Designing an antibody Fv against a helix-turn-helix regulator

The target is a bacterial helix-turn-helix transcriptional regulator, or possibly one domain of it.

Target sequence: MGESPITLGKLIKSARLEAGLTQDNLATRVGVTSRYIMAIENENKYPSIQVLSKIICTLKISADTIFYPEMQHKTVMTPTY

Starting Fv: VH: EVQLVESGGGLVQPGGSLRLSCAASGLTVSSYGMRWVRQAPGKGLEWVSLINLGGNTYYADSVKGRFIISRHNSKNILYLQMNSLRAEDTAVYFCARGPESPDREVWGQGTAVTVSA VL: DIQLTQSPSFLSASVGDRVTITCRASQGEDIIGAWYQQKPGRAPKLLIYADELLASGVPSRFSGSGSGTVFTLTISSLQPEDFATYYCQQYEEFPFTFGQGTKLEIK

Backbone model:
């Protein structure tokens, strides 16, 4: 848990909150339920590629952040040898 | 190149009004959660207001009822209408696009407001 | 409203030192935070968002972590350009409050 990369849910929650959107606002824009957004953000549910694509486009999330998290300079998660 | 440029600051008496403008280029203000942050001389940052993608507005308690955030989408300008100004509203006012994924946040240079008799 | 308290408010350190600044929220369970650097006369610059992600162009000597109501900024080896004021911000719920700031000066 503490040693893992940031979860997809936390990335989505961060971007949603930065945009000033409620879960219901995002759900409406993406065409899903608020409960589904909550499950993605808080319960580690993985969205379908179609829903994820809509979320990314709505929130302007960088694909690198989602697909290449190791390119984020996160020193806490890097093992020392 | 992405830029935010604030204007409209100046000297005003208590009880007066000013409207601040934030002209955006290289970004569309209606696509982001746009915000105002202020900093009194020698003091820290204070979040003031946000307008979200859907046009919902949010305010710090210290300005609620006196300040109005808005935007003009075709001109690509963010506004802050400041009414019933008080001495404690004296600050540099920044407009900003919030922290988003690694692409970037954006801040303007700030515009100074002085409220003094 | 969520209040943020930074520790320390003032820090004197030397080039090469490791420093840690802590931000504590008054309430909440899983607060999402950011860290900003500000130099006199300049707009703030985002360093860390979502507790632990480096903003674009930020050197890897900066790192962040967060759990519950506490999040931290660490600079692993201070450089001359790092002497500035640092602010935390929570953006879990409105109003998106800032901490009071930590002034980091050269010893």
């Amino acid at each position: 848990m503490g040693e893992s990369p940031i979860t997809l849910g936390k990335l989505i929650k961060s971007a949603r909150l930065e945009a000033g959107l409620t879960q219901d606002n995002l759900a409406t824009r993406v065409g899903v339920t608020s409960r589904y957004i909550m499950a993605i953000e808080n319960e580690n549910k993985y969205p379908s590629i179609q829903v994820l694509s809509k979320i990314i486009c709505t929130l302007k999330i960088s694909a690198d952040t989602i697909f290449y998290p190791e390119m984020q300079h996160k020193t806490v998660m890097t093992p020392t040898y | 190149e992405v830029q935010l440029v604030e204007s409209g600051g100046g000297l005003v008496q208590p009880g007066g009004s000013l409207r601040l403008s934030c002209a955006a280029s290289g970004l569309t203000v209606s696509s982001y959660g746009m915000r105002w942050v202020r900093q009194a001389p020698g003091k820290g940052l204070e979040w003031v207001s946000l307008i979200n993608l859907g046009g919902n507005t949010y305010y710090a308690d210290s300005v609620k009822g006196r300040f109005i955030i808005s935007r003009h989408n075709s001109k690509n300008i963010l506004y802050l209408q400041m009414n019933s100004l008080r001495a404690e509203d004296t600050a540099v006012y920044f407009c900003a696009r919030g922290p988003e994924s690694p692409d970037r946040e954006v801040w303007g240079q700030g515009t100074a407001v002085t409220v003094s008799a | 409203d969520i209040q943020l308290t930074q520790s320390p408010s003032f820090l004197s350190a030397s080039v090469g030192d490791r420093v840690t600044i802590t931000c504590r929220a008054s309430q909440g369970e899983d607060i999402i935070g950011a860290w900003y650097q500000q130099k006199p006369g300049r707009a703030p610059k985002l360093l860390i968002y979502a507790d632990e992600l480096l903003a674009s162009g930020v050197p890897s000597r900066f790192s962040g972590s967060g759990s519950g109501t506490v999040f931290t900024l660490t600079i692993s080896s201070l450089q001359p350009e790092d002497f500035a004021t640092y602010y935390c911000q929570q953006y879990e719920e409105f109003p998106f409050t800032f901490g009071q700031g930590t002034k980091l000066e050269i010893k």

The site centers on a helical stretch from Lys10 to Ala19, the loop residues Gly20 and Leu21, and helical Arg29, with Ile6 and Lys60 also taking part. Binder residues are marked HC (heavy chain) or LC (light chain), and unmarked residues are the target's. Numbering is sequential along each chain rather than following an antibody scheme.

All structures and binding outcomes here are predictions, with no measurements behind them. Each mutant is made from and compared with the baseline, the best design so far.

1. What does LC D51S do in CDR-L2? Result: The prediction is about level, and the baseline stays. Serine gives up the aspartate's salt bridge to Lys10, but LC Glu52 forms one instead, and HC Glu100 gains contact with Ala15. The neighboring acid probably covers the loss.

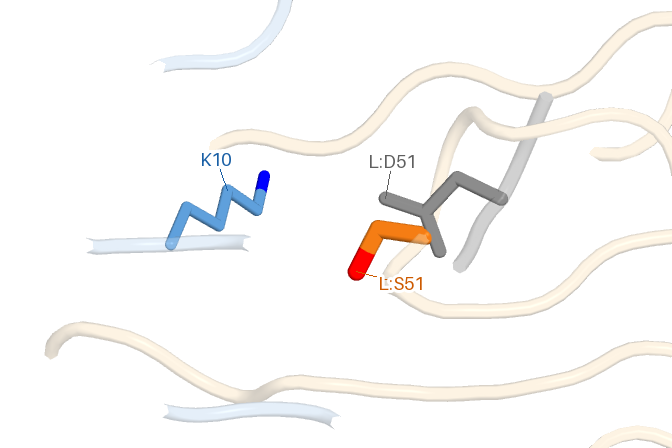
LC D51S beside Lys10, with the old side chain in gray, the new in orange and target residues in blue. Each close-up shows one of several predicted models, with close polar atoms joined by dashes; some don't hold up in repeat predictions, and the text doesn't count them.

2. How do HC L53V in CDR-H2 and LC I32P in CDR-L1 fare together? Result: The pair comes out far behind in the prediction, with no reliable binding pose. In the baseline, HC Leu53 lies against Ala19 and Leu21, and LC Ile32 against Ser14. Valine has less reach and proline constrains the backbone, but this mutant cannot separate their effects.

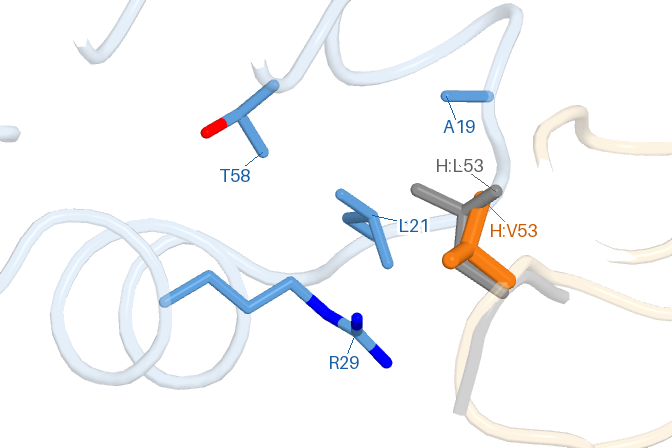
HC L53V with Ala19, Leu21, Arg29 and Thr58.

3. What about LC I32K alone? Result: It falls far behind in the prediction and cannot be placed with confidence. A long, positive side chain replaces the isoleucine resting on Ser14. It may be poorly suited to a helix face already carrying Lys10 and Lys13.

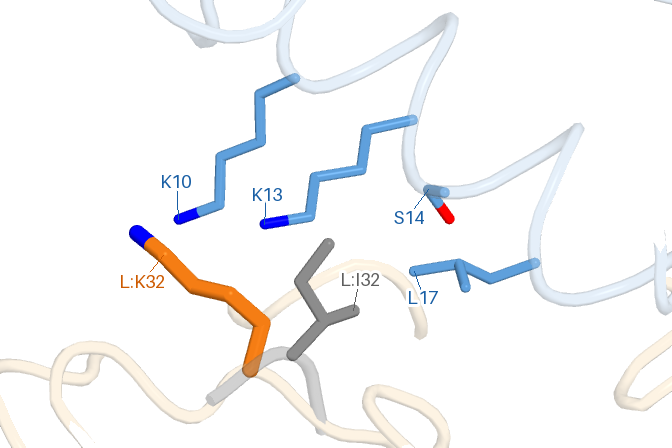
LC I32K laid onto the earlier design's pose, with Lys10, Lys13, Ser14 and Leu17.

4. What follows from LC L54I in CDR-L2 with LC Y91N in CDR-L3? Result: The prediction puts this mutant far behind, without a dependable pose. LC Leu54 has no consistent contact in the baseline, whereas LC Tyr91 hydrogen-bonds to Ser14 and covers Ser14, Leu17 and Glu18. Losing that ring is the likelier cause, though neither edit is tested alone.

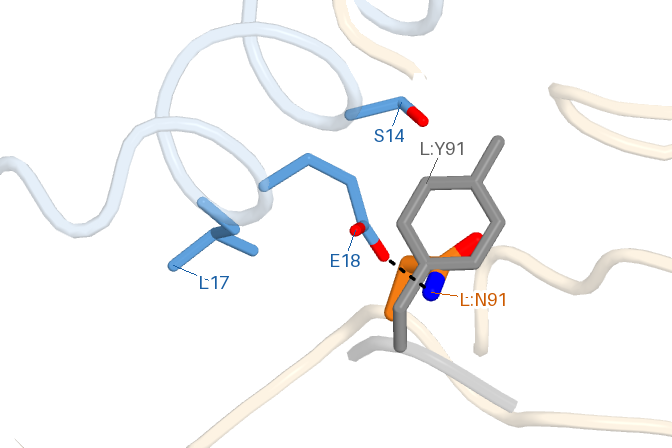
LC Y91N with Ser14, Leu17 and Glu18.

5. How does HC G54D fare in CDR-H2? Result: It comes out ahead in the prediction and becomes the baseline. Glycine only grazes Arg29, while aspartate forms a salt bridge with it, a likely source of the gain. LC Glu52 also pairs with Lys10.

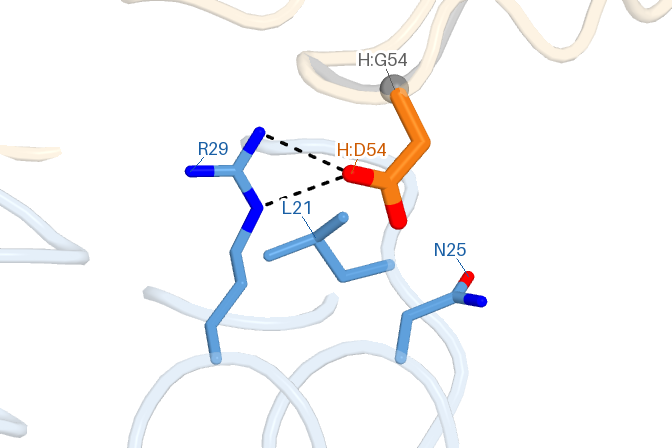
HC G54D with Leu21, Asn25 and Arg29.

6. What does LC F94Y do in CDR-L3? Result: This mutant comes out behind in the prediction. Phenylalanine rests on Gly20, but tyrosine only brushes Gly20 and Leu17. HC Asn52 loses contact with Leu21, HC Leu53 its backbone hydrogen bond to Arg29, and LC Glu52 its bridge to Lys10. The added hydroxyl may unsettle the fit more widely.

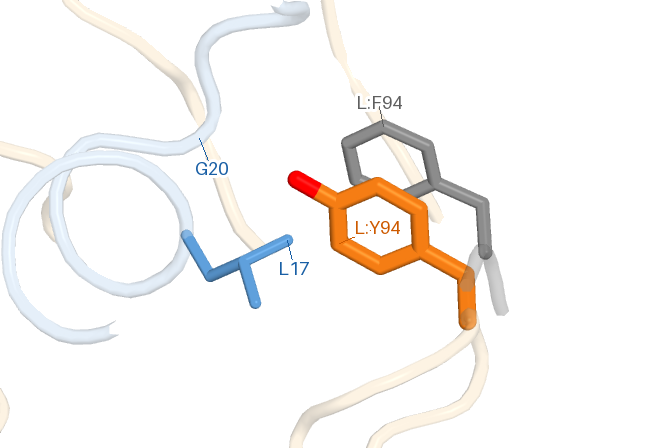
LC F94Y with Leu17 and Gly20.

7. What happens with HC L53V by itself? Result: In the prediction it lands behind the baseline. Leucine contacts Ala19, Leu21 and Arg29, and its backbone hydrogen-bonds to Arg29. Valine keeps only Leu21, suggesting that leucine's length and shape matter. Elsewhere, LC Leu53 trades Ile6 for Leu11, and packing between HC Asn52 and Leu21 and between LC Asp51 and Lys10 disappears.

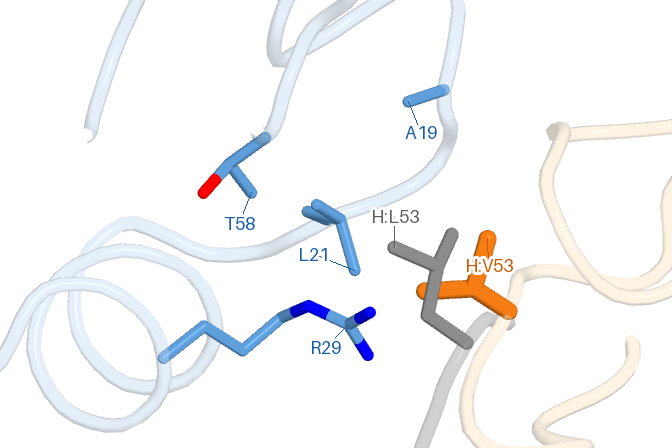
HC L53V with Ala19, Leu21, Arg29 and Thr58.

8. How does LC F96W fare in CDR-L3? Result: The prediction places it ahead, making it the new baseline. Phenylalanine scarcely reaches Leu17, whereas the larger tryptophan lies against Leu17 and Glu18, probably filling spare room. HC Ser101 gains a backbone hydrogen bond with Lys60 and LC Ile32 reaches Leu17, although HC Leu50 stops packing against Gly20 and LC Asp51 against Lys10.

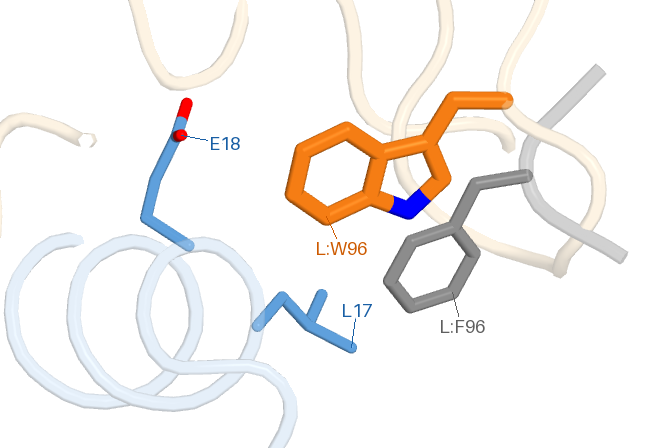
LC F96W with Leu17 and Glu18.

9. What does HC R35K do in CDR-H1? Result: It comes out behind in the prediction. Arginine forms a salt bridge with Glu18, but lysine makes no lasting contact, and the bond between HC Ser101 and Lys60 goes too. Charge alone seems insufficient without arginine's reach and broad hydrogen-bonding tip.

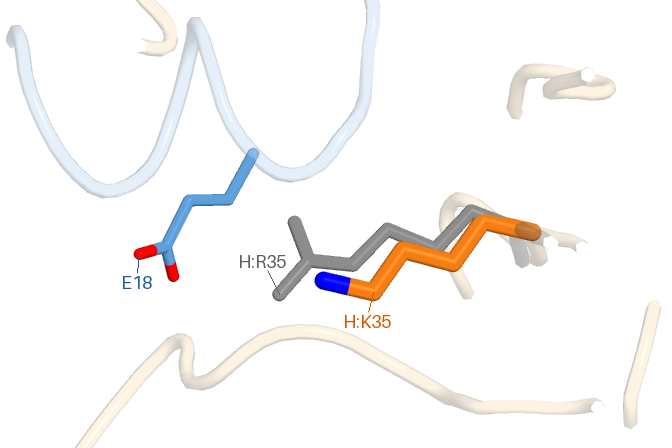
HC R35K with Glu18.

10. What about LC Y49F in the framework with LC S56G in CDR-L2? Result: The prediction barely moves, so neither edit is kept. Either ring at LC 49 sits against Leu11, suggesting that the hydroxyl matters little, and glycine loses only a faint touch on Gln72. The HC Ser101 bond to Lys60 and the LC Glu52 bridge to Lys10 also vanish, without evident cost.

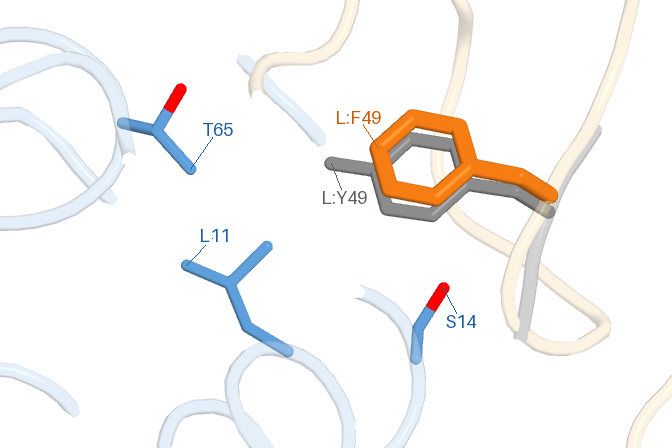
LC Y49F with Leu11, Ser14 and Thr65.

11. How does HC R104F fare in CDR-H3? Result: It is roughly even in the prediction, leaving the baseline unchanged. Neither side chain consistently touches the target, which probably explains why so different a residue matters so little.

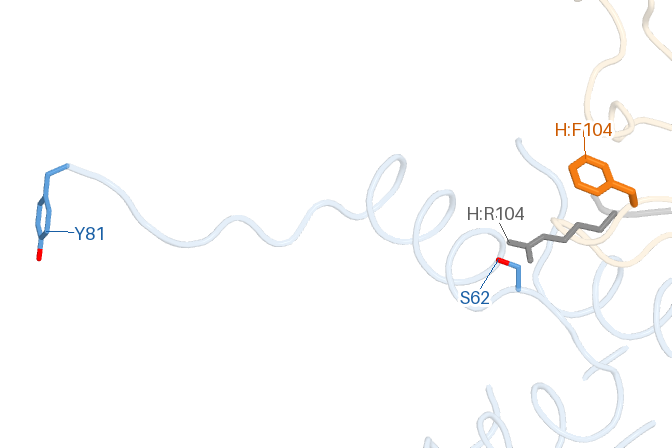
HC R104F with Ser62 and Tyr81.

12. What happens when LC I32Y accompanies LC W96F? Result: The mutant comes out far behind in the prediction. Tyrosine adds Lys10 and Lys13 to isoleucine's contacts with Ser14 and Leu17, while phenylalanine loses Glu18 and hardly meets Leu17. The reversal at LC 96 undoes an earlier gain, and the tyrosine may crowd the helix. Touching more residues need not improve the fit.

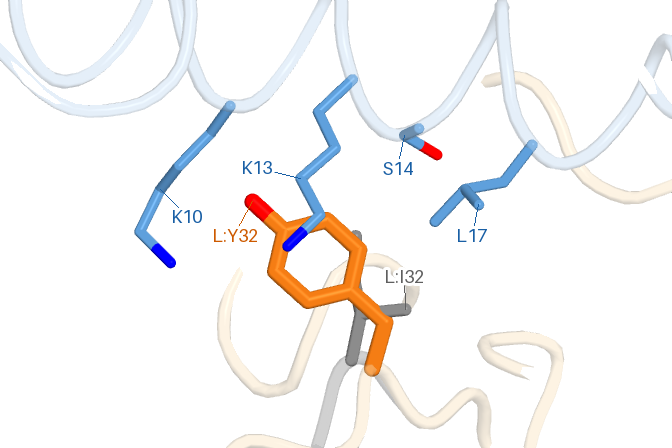
LC I32Y with Lys10, Lys13, Ser14 and Leu17.

13. What does LC W96K do? Result: The prediction leaves it behind. Lysine only skims Leu17 and loses tryptophan's contact with Glu18, forming no salt bridge despite the opposite charges. The HC Ser101 bond to Lys60 is also lost. As with phenylalanine, the missing ingredient appears to be tryptophan's broad surface.

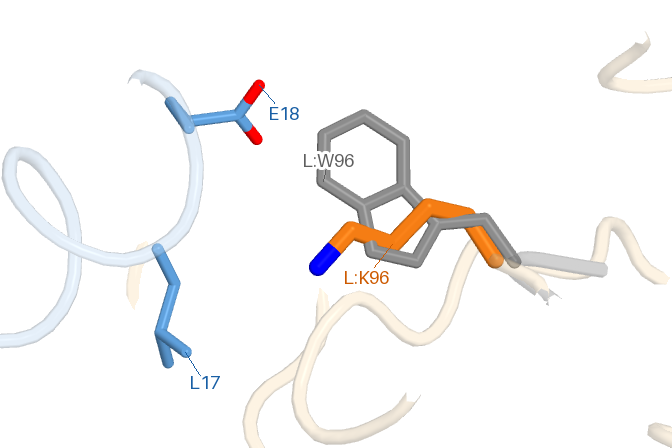
LC W96K with Leu17 and Glu18.

14. How do HC N56Q in CDR-H2 and LC E92Y in CDR-L3 fare? Result: Together they come out ahead in the prediction, and both enter the baseline. Glutamine just reaches Asn25, where asparagine has no regular contact. Tyrosine exchanges glutamate's salt bridge to Lys13 for light contact with Lys13 and Leu17. HC Glu100 now packs against Glu18, while HC Leu53 loses Ala19 and LC Ile32 loses Leu17. These contacts do not clearly explain the gain, and neither edit can be credited alone.

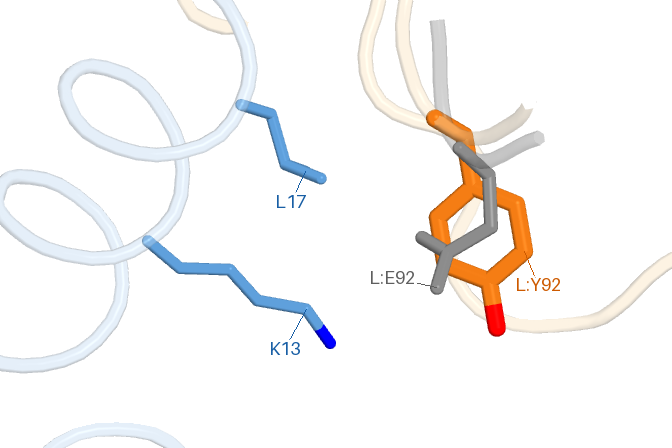
LC E92Y with Lys13 and Leu17.

15. What follows from HC L53I with LC I32S? Result: This pair ends up far behind in the prediction, with no trustworthy pose. In the baseline, HC Leu53 contacts Leu21 and Arg29, and LC Ile32 contacts Lys13 and Ser14. Isoleucine branches closer to the backbone than leucine, and serine removes hydrophobic bulk. Either or both could be responsible.

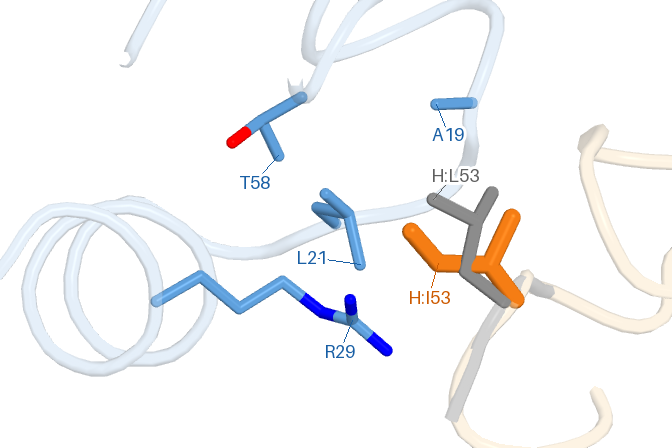
HC L53I with Ala19, Leu21, Arg29 and Thr58.

The best design overall is mutant 14, carrying HC G54D, HC N56Q, LC E92Y and LC F96W. It comes out far ahead of the start in the prediction, and its modelled interface is moderately confident.

Final Fv: VH: EVQLVESGGGLVQPGGSLRLSCAASGLTVSSYGMRWVRQAPGKGLEWVSLINLDGQTYYADSVKGRFIISRHNSKNILYLQMNSLRAEDTAVYFCARGPESPDREVWGQGTAVTVSA VL: DIQLTQSPSFLSASVGDRVTITCRASQGEDIIGAWYQQKPGRAPKLLIYADELLASGVPSRFSGSGSGTVFTLTISSLQPEDFATYYCQQYYEFPWTFGQGTKLEIK

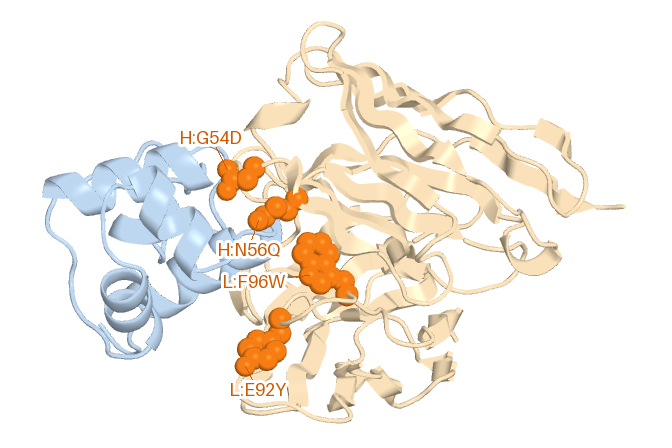
The whole final complex, with the target pale blue, the binder pale orange and side chains that differ from the start as orange spheres.

What does this target want from a binder? Along the Ser14, Leu17 and Glu18 helix face, the predictions favor large aromatics at LC Tyr91 and LC Trp96, with a medium-sized hydrophobic residue at LC Ile32. Around Gly20 and Leu21 they favor LC Phe94 and HC Leu53, supported by HC Asn52, which hydrogen-bonds to the Gly20 backbone.

Among charged residues, they favor HC Asp54 facing Arg29 and an acid at LC 51 or LC 52 facing Lys10. Arginine is preferred to lysine at HC 35, although its Glu18 bridge is not evident in the final model. HC Gln56 and LC Tyr92 are supported only as a pair, and show that the Lys13 salt bridge can be given up.

The predictions argue against valine at HC 53, tyrosine at LC 94, and phenylalanine or lysine at LC 96. Replacing LC Ile32 calls for particular caution: every mutant that does so falls far behind, though only lysine is tried alone.